Designing a helical minibinder for a bacterial YaaC-like protein

This site asks a binder to cover oily side chains while satisfying the polar groups beside them. The target, a bacterial YaaC-like protein, presents a mostly helical surface where phenylalanine, leucine and tyrosine lie among glutamine, serine, threonine and exposed backbone, with an arginine nearby. The binder is a miniprotein of 86 residues.

Target sequence: MTEPVKIAGREVKPHKATTSPQLGTRTVLTNSHWEYVSLWLKRQGKSDALFFWQQAHTFASAANGLPVESAPLLLYYSFMNATKALLVAKGIAFAEHHGVRAHNMRGATSKITLSNEGVRILNHGVAPALSSYLGEPETANIHSLEQLLFNLPCVHRTFCLTYTRQEDMFLPLTDCRLIFDDATSQAYLAARLSEDFASTKYVRRLPALLVRDLAAVDTRAIRSRASFNLASPSLDRQPASIAQASAFLSSLRLDLQYLAGSQTLWYAKAVVPGPARLARSPLTCTLLAMHRLSEICRYRPMQLAAFLAGQKNWLLTEFIRMSPIQFIDEMAAELTGQQFMMPNVRPAT

Starting binder: MKISKENFNKAIQSVYNSKDGSQNLLTALAIFHALVNDDDDEEEIEIDDELKQLIINFFVKLGGKSEEEAKELVKEMEEVLEKYAN

Predicted structure:
């Protein structure tokens, strides 16, 4: 009575692009997101976006010449230019400001910490235009570095090893796919919680858009609370059905986030007590966090170096090293509507 | 000297695209750009001795260069930027 929704013979799964996913296209295998997207922008005739994308690539390349304590100075400009490329490519107007500024939360101490260094996202500029493009309903505009890092899948394991009393924010999922129910002509997202995260403790903290699938045999099974009308399990040559599936998947993306790699890893973003959970995508949180680190590099470079030598250095080091890879994978998907994978060493066949 | 933001970006691109381009020079130009482009309202950048000394200090303290290496990089940066100043 239920079967996977398919397009071009492949199961429809959560898509890396949040706003304009191109369902049914094959995963792009590339040695360079930078080169592929540059060619793609050329083919689309988007020369202004291409200029910003190439600037972003140049700053990323330049950052390779810096040690980790200095790299944020250049990585922020890479991320900002990539964000401008996205906004221009989508025809989104924005004020020619960063749209974010440092927000000092230090009180009486001069020592920097993850909890006392923060940012304010403004009403106009690049950062708020990105937030608006991503449909973020977040109402708070001041965030500490600690809070921003907690909301990022790419550093979450390191975060939890650093802050051992903190509940997991990201619950690993397997077998994410759209399921068609023939009896109701409805489709919904189905997934399974990873075995270590399937207990009642974690199920209680599922975001409101996700619930346990009580009809499934597997006790780890979860599904979207909502469904959408679908006349057939095949999306082939059904543009209205493709648009509905795309919009449905897009509606879940603040609660479903991914890690790029040899395989894409999907996570449910759990509810946690208090204000620590942000209704922001990883793109925005990364841009804001890197802005603050860039400003520390610029104005207080010796204090950043001392901070990185301290107890929290492995979390910040991981963020600085991993976030460019994740940010560019997400930006490439948003720009093109396609999904990317870099070839890796494969197991012997 | 004075240089427009547009021409500064062209200078960075010329080093990045050069087959003989130096990673150190590319990184130095990008740092220079980042340190001077704090004010979004400015269309031109003025490069004076105070700014050059700031760049030298950054390379010595955080960029892993001797003072002599940093001074040589700043001189190379000026030579590249001079080509685009007009």
């Amino acid at each position: 009575m239920t079967e996977p929704v398919k397009i071009a013979g492949r199961e429809v799964k959560p898509h890396k692009a949040t706003t304009s996913p191109q369902l049914g296209t094959r995963t792009v295998l590339t040695n360079s997101h930078w080169e592929y997207v540059s060619l793609w922008l050329k083919r689309q005739g988007k020369s202004d976006a291409l200029f910003f994308w190439q600037q972003a690539h140049t700053f990323a390349s330049a950052a390779n010449g810096l040690p980790v304590e200095s790299a944020p100075l250049l990585l922020y400009y890479s991320f900002m230019n990539a964000t401008k490329a996205l906004l221009v490519a989508k025809g989104i107007a924005f004020a020619e400001h960063h749209g974010v500024r440092a927000h000092n939360m230090r009180g009486a101490t001069s020592k920097i910490t993850l909890s006392n260094e923060g940012v304010r996202i403004l009403n106009h500029g690049v950062a708020p235009a990105l937030s608006s493009y991503l449909g973020e309903p977040e109402t708070a505009n001041i965030h500490s570095l600690e809070q921003l890092l907690f909301n990022l899948p790419c550093v979450h394991r390191t975060f939890c090893l650093t802050y051992t009393r903190q509940e997991d924010m990201f619950l690993p999922l397997t077998d994410c796919r759209l399921i068609f129910d023939d009896a109701t002509s409805q489709a919904y997202l189905a997934a399974r919680l990873s075995e270590d995260f399937a207990s009642t403790k974690y199920v209680r903290r599922l975001p409101a858009l996700l619930v346990r699938d009580l009809a499934a045999v597997d006790t780890r099974a979860i599904r979207s609370r909502a469904s959408f009308n679908l006349a057939s399990p095949s999306l082939d040559r059904q543009p209205a059905s493709i648009a509905q599936a795309s919009a449905f998947l897009s509606s879940l993306r603040l609660d479903l986030q991914y890690l790029a790699g040899s395989q894409t890893l999907w996570y449910a973003k759990a509810v946690v007590p208090g204000p620590a959970r942000l209704a922001r995508s990883p793109l925005t949180c990364t841009l804001l966090a890197m802005h603050r680190l860039s400003e520390i590099c610029r104005y207080r470079p010796m204090q950043l170096a001392a901070f990185l030598a301290g107890q929290k250095n492995w979390l910040l080091t991981e963020f600085i090293r991993m976030s460019p890879i994740q940010f560019i994978d997400e930006m490439a998907a948003e720009l093109t509507g396609q999904q990317f994978m870099m070839p890796n060493v494969r197991p012997a066949t | 000297m004075k240089i427009s933001k547009e021409n500064f970006n062209k200078a960075i691109q010329s080093v990045y695209n050069s087959k003989d381009g130096s990673q150190n020079l590319l990184t130095a130009l990008a740092i220079f750009h980042a340190l001077v482009n704090d004010d979004d309202d400015e269309e031109e950048i003025e490069i004076d001795d105070e700014l050059k000394q700031l760049i030298i200090n950054f390379f010595v303290k955080l960029g892993g260069k001797s003072e002599e290496e940093a001074k040589e990089l700043v001189k190379e940066m000026e030579e590249v930027l001079e080509k685009y100043a007009n």

All structures and effects on binding here are a model's predictions, plausible estimates that have not been measured. Each step mutates the parent sequence, meaning the best design so far.

Step 1. L26A shortens binder Leu26, which rests against target Ser61 and Ala62 from helix 2. The mutation is expected to reduce affinity and is dropped. The model cannot place the variant reliably, perhaps because a methyl group leaves bare the surface that leucine covers.

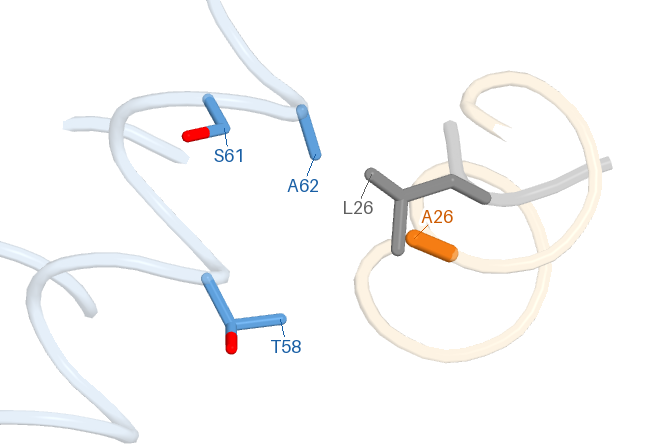
L26A is shown near target Thr58, Ser61 and Ala62, with the old side chain gray, the new one orange and target residues blue. Each close-up shows one of several predicted models, with close polar atoms joined by dashes; some don't hold up in repeat predictions, and the text doesn't count them.

Step 2. Q13W replaces a helix 1 glutamine that hydrogen-bonds to target Gln55 and Thr58, while L26I reshapes the leucine over target Ser61 and Ala62. Predicted affinity falls, and the parent stays. No dependable binding geometry emerges. Either the bulky indole or isoleucine's branch near the backbone could be responsible.

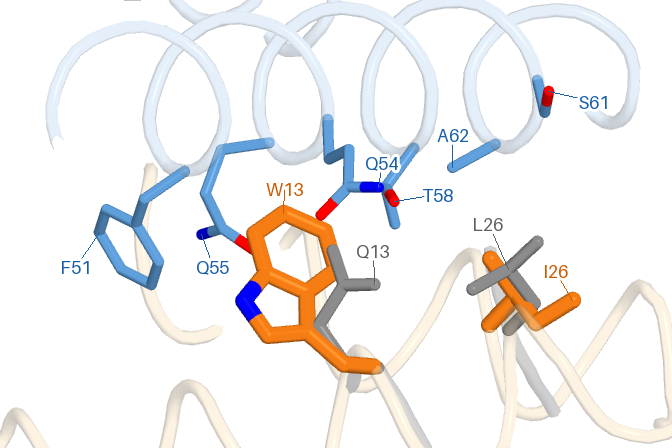
Q13W and L26I are overlaid on the parent's pose near target Gln54, Gln55, Thr58, Ser61 and Ala62.

Step 3. A30T enlarges a helix 2 alanine lying against target Phe59 and Leu74, and D38E lengthens a loop aspartate that forms a salt bridge with target Arg298 and a hydrogen bond with Tyr299. The pair is expected to reduce affinity and is set aside. The pose becomes uncertain. Threonine may crowd a hydrophobic spot, although the longer acid could also contribute.

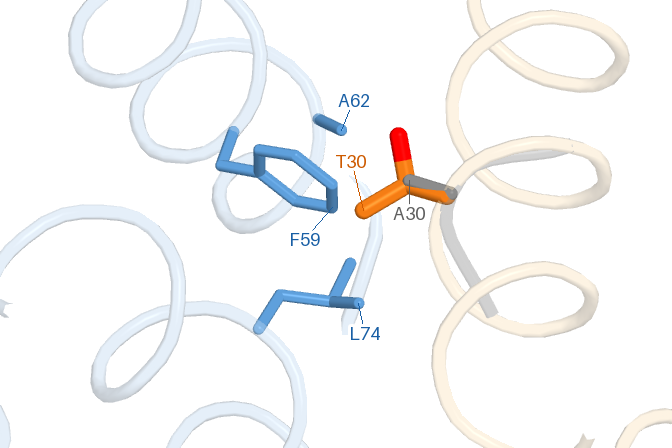
A30T is overlaid on the parent's pose beside target Phe59, Ala62 and Leu74.

Step 4. Y16H changes a helix 1 tyrosine that hydrogen-bonds to target His57 and lies along His57, Thr58 and Ser61. This is expected to enhance affinity, and the variant becomes the parent sequence. Histidine keeps that packing but hydrogen-bonds to target Thr58 and Ser61 instead. Binder Ile12 now reaches Thr58, while binder Gln13 loses its bond there and binder His33 leaves target Tyr77. A compact polar ring probably suits this hydroxyl-lined patch.

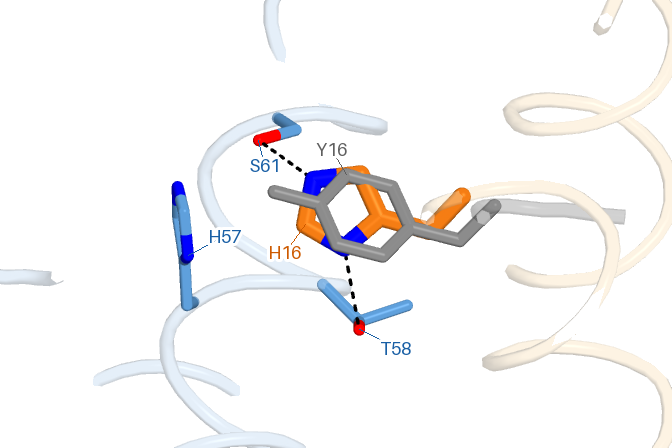
Y16H is shown with target His57, Thr58 and Ser61.

Step 5. I12V trims the binder isoleucine touching target Thr58, and F58Y adds a hydroxyl to the helix 3 phenylalanine against target Ser70 and Leu73. A large loss of affinity is expected, so neither is kept. The model finds no trustworthy arrangement. Valine may fall short of the target, or the hydroxyl may be buried without a partner.

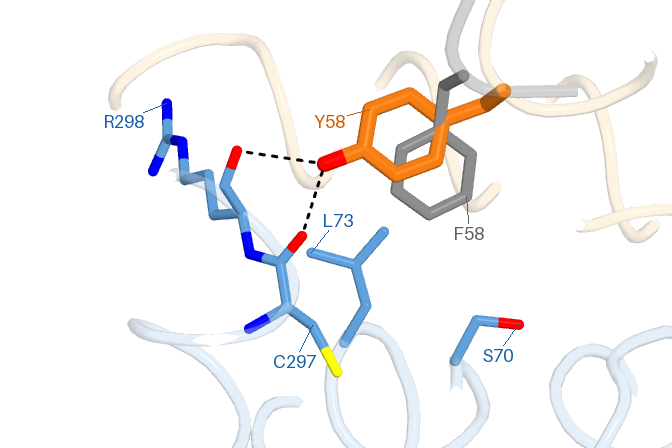
F58Y is shown with target Ser70, Leu73, Cys297 and Arg298.

Step 6. G63Q adds a side chain to binder Gly63, which only grazes target Pro67 from helix 3. It is expected to reduce affinity, and the parent is retained. The glutamine hydrogen-bonds to target Ser70, but the backbone of binder Leu62 loses its bond to that serine. The mutation seems merely to exchange partners, possibly at the cost of immobilizing a flexible side chain.

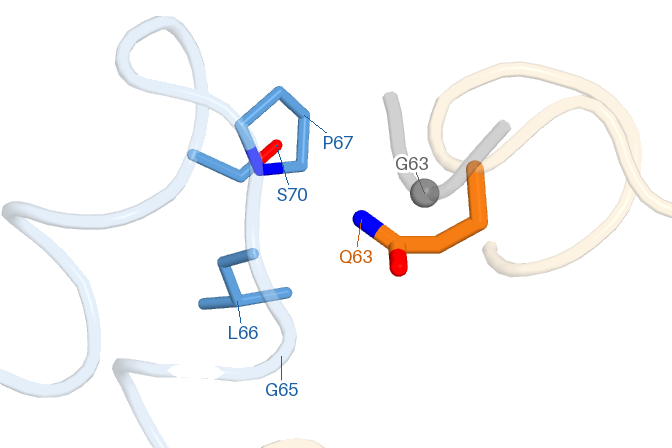
G63Q is shown with target Gly65, Leu66, Pro67 and Ser70.

Step 7. L26K puts a charge on the binder position covering target Ser61 and Ala62. L62F enlarges a helix 3 leucine that touches target Pro301 and bonds through its backbone to target Ser70. Expected affinity drops sharply, and both are discarded. With no reliable pose, a partly buried lysine and an oversized ring are both plausible causes.

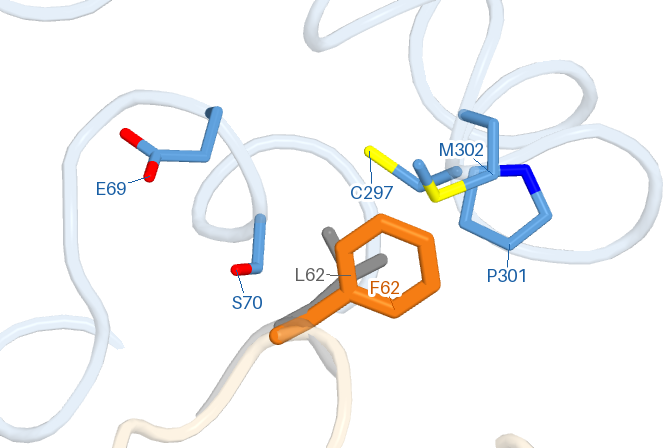
L62F is overlaid on the parent's pose near target Ser70, Cys297 and Pro301.

Step 8. A34S adds a hydroxyl to the helix 2 alanine against target Leu73 and Tyr77. D39N neutralizes a loop aspartate that touches target His97 and His98 and hydrogen-bonds to the latter. Together they are expected to reduce affinity greatly, leaving the parent unchanged. The binder's placement is unresolved. Serine may suit its oily neighbors poorly, or the lost charge may matter.

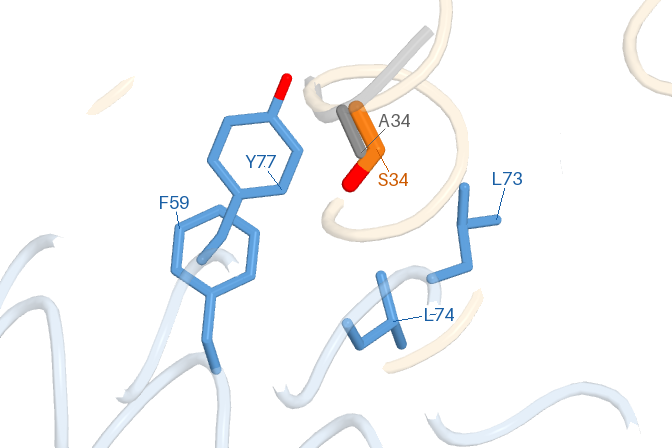
A34S is shown with target Phe59, Leu73, Leu74 and Tyr77.

Step 9. A34Y puts a large ring on the same binder alanine, beside target Leu73 and Tyr77. The prediction is much lower affinity, and alanine stays. Tyrosine keeps those neighbors and reaches target Arg298. Elsewhere some packing is gained, but binder Ile31 leaves target Leu73 and binder Asn9 loses target Gln55. Such distant changes suggest that the ring levers the binder out of position.

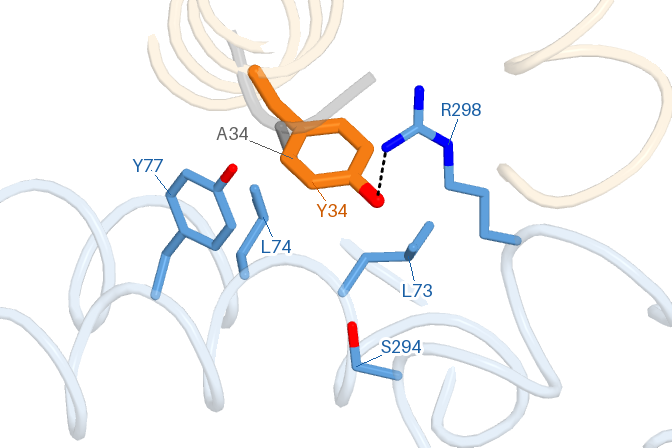
A34Y is shown with target Leu73, Tyr77 and Arg298.

Step 10. Q23K replaces a helix 2 glutamine that hydrogen-bonds to the backbone of target Ser61 and lies on Gly65. A30V enlarges the binder alanine facing target Phe59 and Leu74. This combination is expected to reduce affinity severely and is not adopted. No convincing complex results. Valine, like threonine, may be too wide here, though losing the glutamine could also explain it.

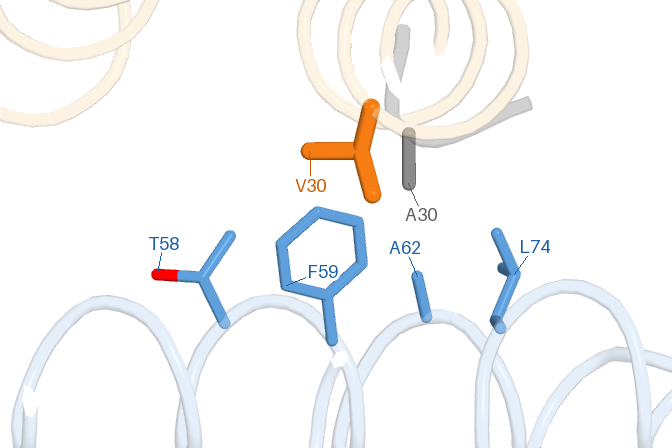
A30V is shown with target Thr58, Phe59, Ala62 and Leu74.

Step 11. N9L replaces a helix 1 asparagine that touches target Phe51 and hydrogen-bonds to Gln55, while I12M changes the binder isoleucine on target Thr58. The pair is expected to enhance affinity and enters the parent sequence. Leucine lies against Gln55, methionine extends from Thr58 to target Phe59, and binder His33 regains target Tyr77. Hydrogen bonds to Gln55 disappear, so better nonpolar coverage may outweigh them. Neither mutation can be credited alone.

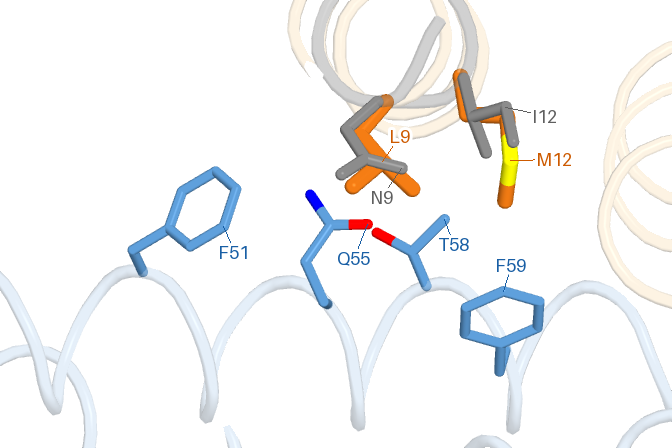
N9L and I12M are shown with target Phe51, Gln55, Thr58 and Phe59.

Step 12. A30K puts a long, charged side chain where binder Ala30 meets target Phe59 and Leu74, and D38E again extends the aspartate paired with target Arg298. Affinity is expected to fall steeply, so the parent stands. The pose is unreliable. Crowding at position 30 would fit the earlier results, but the glutamate's share is unknown.

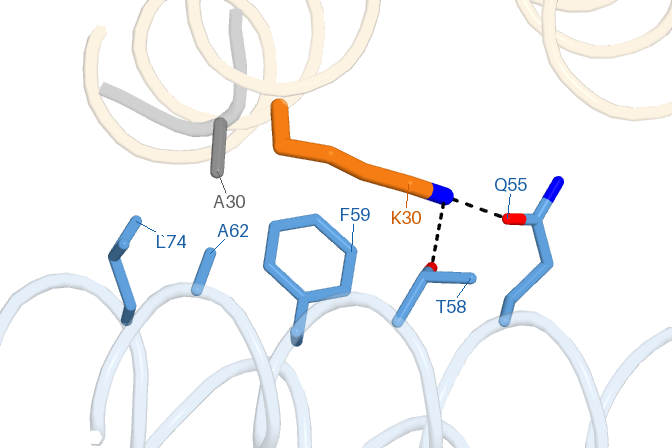
A30K is shown with target Thr58, Phe59, Ala62 and Leu74.

Step 13. L26Y substitutes an aromatic ring for the binder leucine on target Ser61 and Ala62. Alone, it is expected to reduce affinity greatly and is rejected. The model again cannot settle on a pose. Since alanine also fares poorly, this spot probably needs something close to leucine's size and shape.

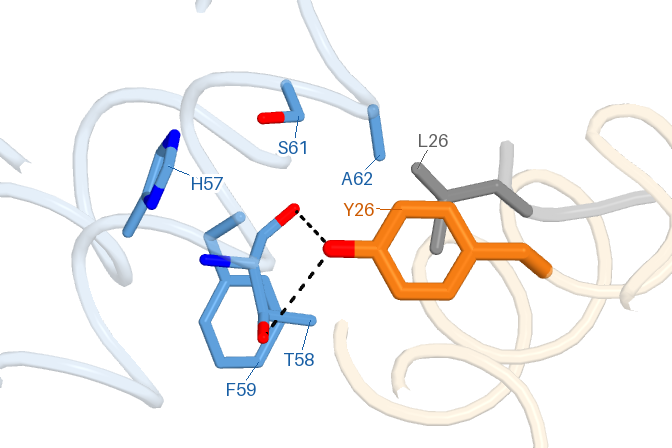
L26Y is shown with target Thr58, Phe59, Ser61 and Ala62.

Step 14. Q13F replaces binder Gln13, by now only brushing target Phe51, Gln54, Gln55 and Thr58. A30G removes the binder methyl group against target Phe59 and Leu74. Higher affinity is expected, and both join the parent sequence. Phenylalanine packs against Gln54, glycine scarcely meets the target, and binder Ile31 loses target Leu74. The ring may add useful coverage, or glycine may relieve crowding despite its usual cost to a helix.

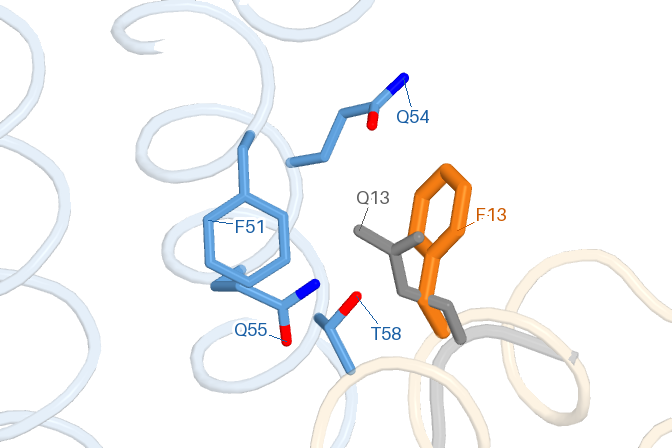
Q13F is shown with target Phe51, Gln54, Gln55 and Thr58.

Step 15. F13T removes the binder ring on target Gln54, and A34L enlarges the alanine against target Leu73 and Tyr77. These are expected to reduce affinity substantially and are not carried forward. Threonine makes no lasting contact, while leucine adds target Arg298 to its neighbors. Despite new polar contacts elsewhere, binder Ile31 loses target Leu73 and binder Leu9 loses target Gln55. The resemblance to A34Y suggests that bulk displaces the binder, although the missing ring may also count.

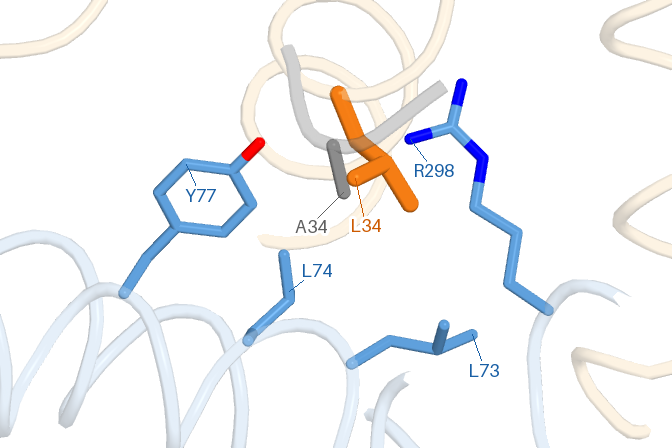
A34L is shown with target Leu73, Leu74, Tyr77 and Arg298.

Step 16. Q23L replaces the binder glutamine that bonds to the backbone of target Ser61 and touches Gly65. H33V shrinks a helix 2 histidine lying on target Phe59 and Tyr77. The expected result is reduced affinity, and the parent is kept. Leucine touches target Asn64 and Gly65 but cannot make the hydrogen bond, and valine reaches only Phe59. Either loss could account for the decline.

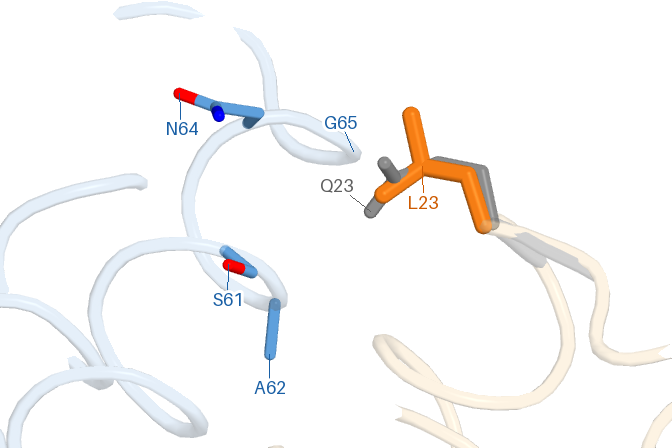
Q23L is shown with target Ser61, Ala62, Asn64 and Gly65.

Step 17. T27I changes a helix 2 threonine that hydrogen-bonds to the backbone of target Ala62 and rests on Gly65 and Leu66. It is expected to reduce affinity, so threonine remains. Isoleucine packs against the same residues without the hydrogen bond, and binder Phe58 loses target Leu73. Added hydrophobic surface apparently does not compensate for the missing hydroxyl.

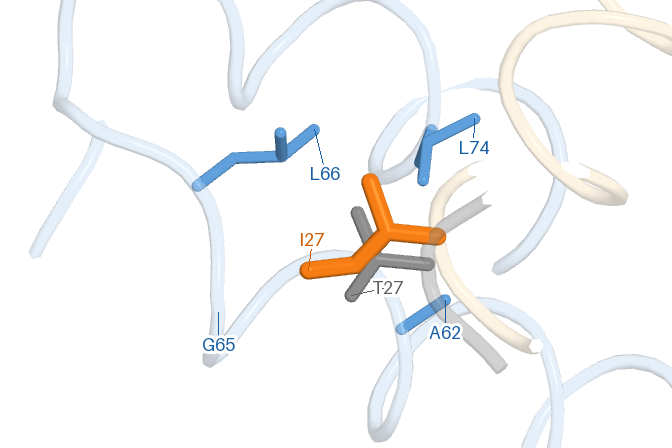
T27I is shown with target Ala62, Gly65, Leu66 and Leu74.

The best design overall comes from step 14 and carries N9L, I12M, Q13F, Y16H and A30G. Its interface is modelled with confidence, and its predicted affinity is far higher than that of the starting binder.

Final binder: MKISKENFLKAMFSVHNSKDGSQNLLTALGIFHALVNDDDDEEEIEIDDELKQLIINFFVKLGGKSEEEAKELVKEMEEVLEKYAN

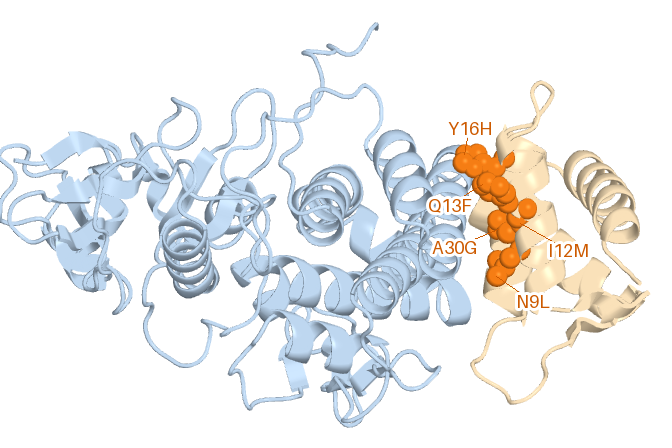
The final complex shows the target in pale blue, the binder in pale orange and the side chains that differ from the start as orange spheres.

Along binder helix 1, the predictions favor nonpolar coverage: Leu9 on target Phe51, Gln55 and Phe59, Met12 on Thr58 and Phe59, and Phe13 on Gln54. All of these arrived in paired mutations. Binder His16, beside target His57 and Thr58, is favored over tyrosine on its own, although its new hydrogen bonds do not persist in the final model.

Along helix 2, they favor a close fit. Binder position 26 wants leucine over target Ser61 and Ala62, and Thr27, probably along with Gln23, should keep its hydrogen bond to the target backbone. Position 34 does best as alanine and position 30 appears to need glycine or alanine, though every mutation at 30 had a companion. Binder Ile31, His33, Phe58 and Leu62 complete the packing over target Leu66, Phe59, Tyr77, Leu73 and Pro301, with less direct evidence for their identities.

The predictions argue against bulk or polarity at binder positions 30 and 34, against resizing Leu26, and against trading a bond to the target backbone for hydrophobic surface. They also caution against judging a side chain by its own new contacts, which can come at the expense of others across the interface.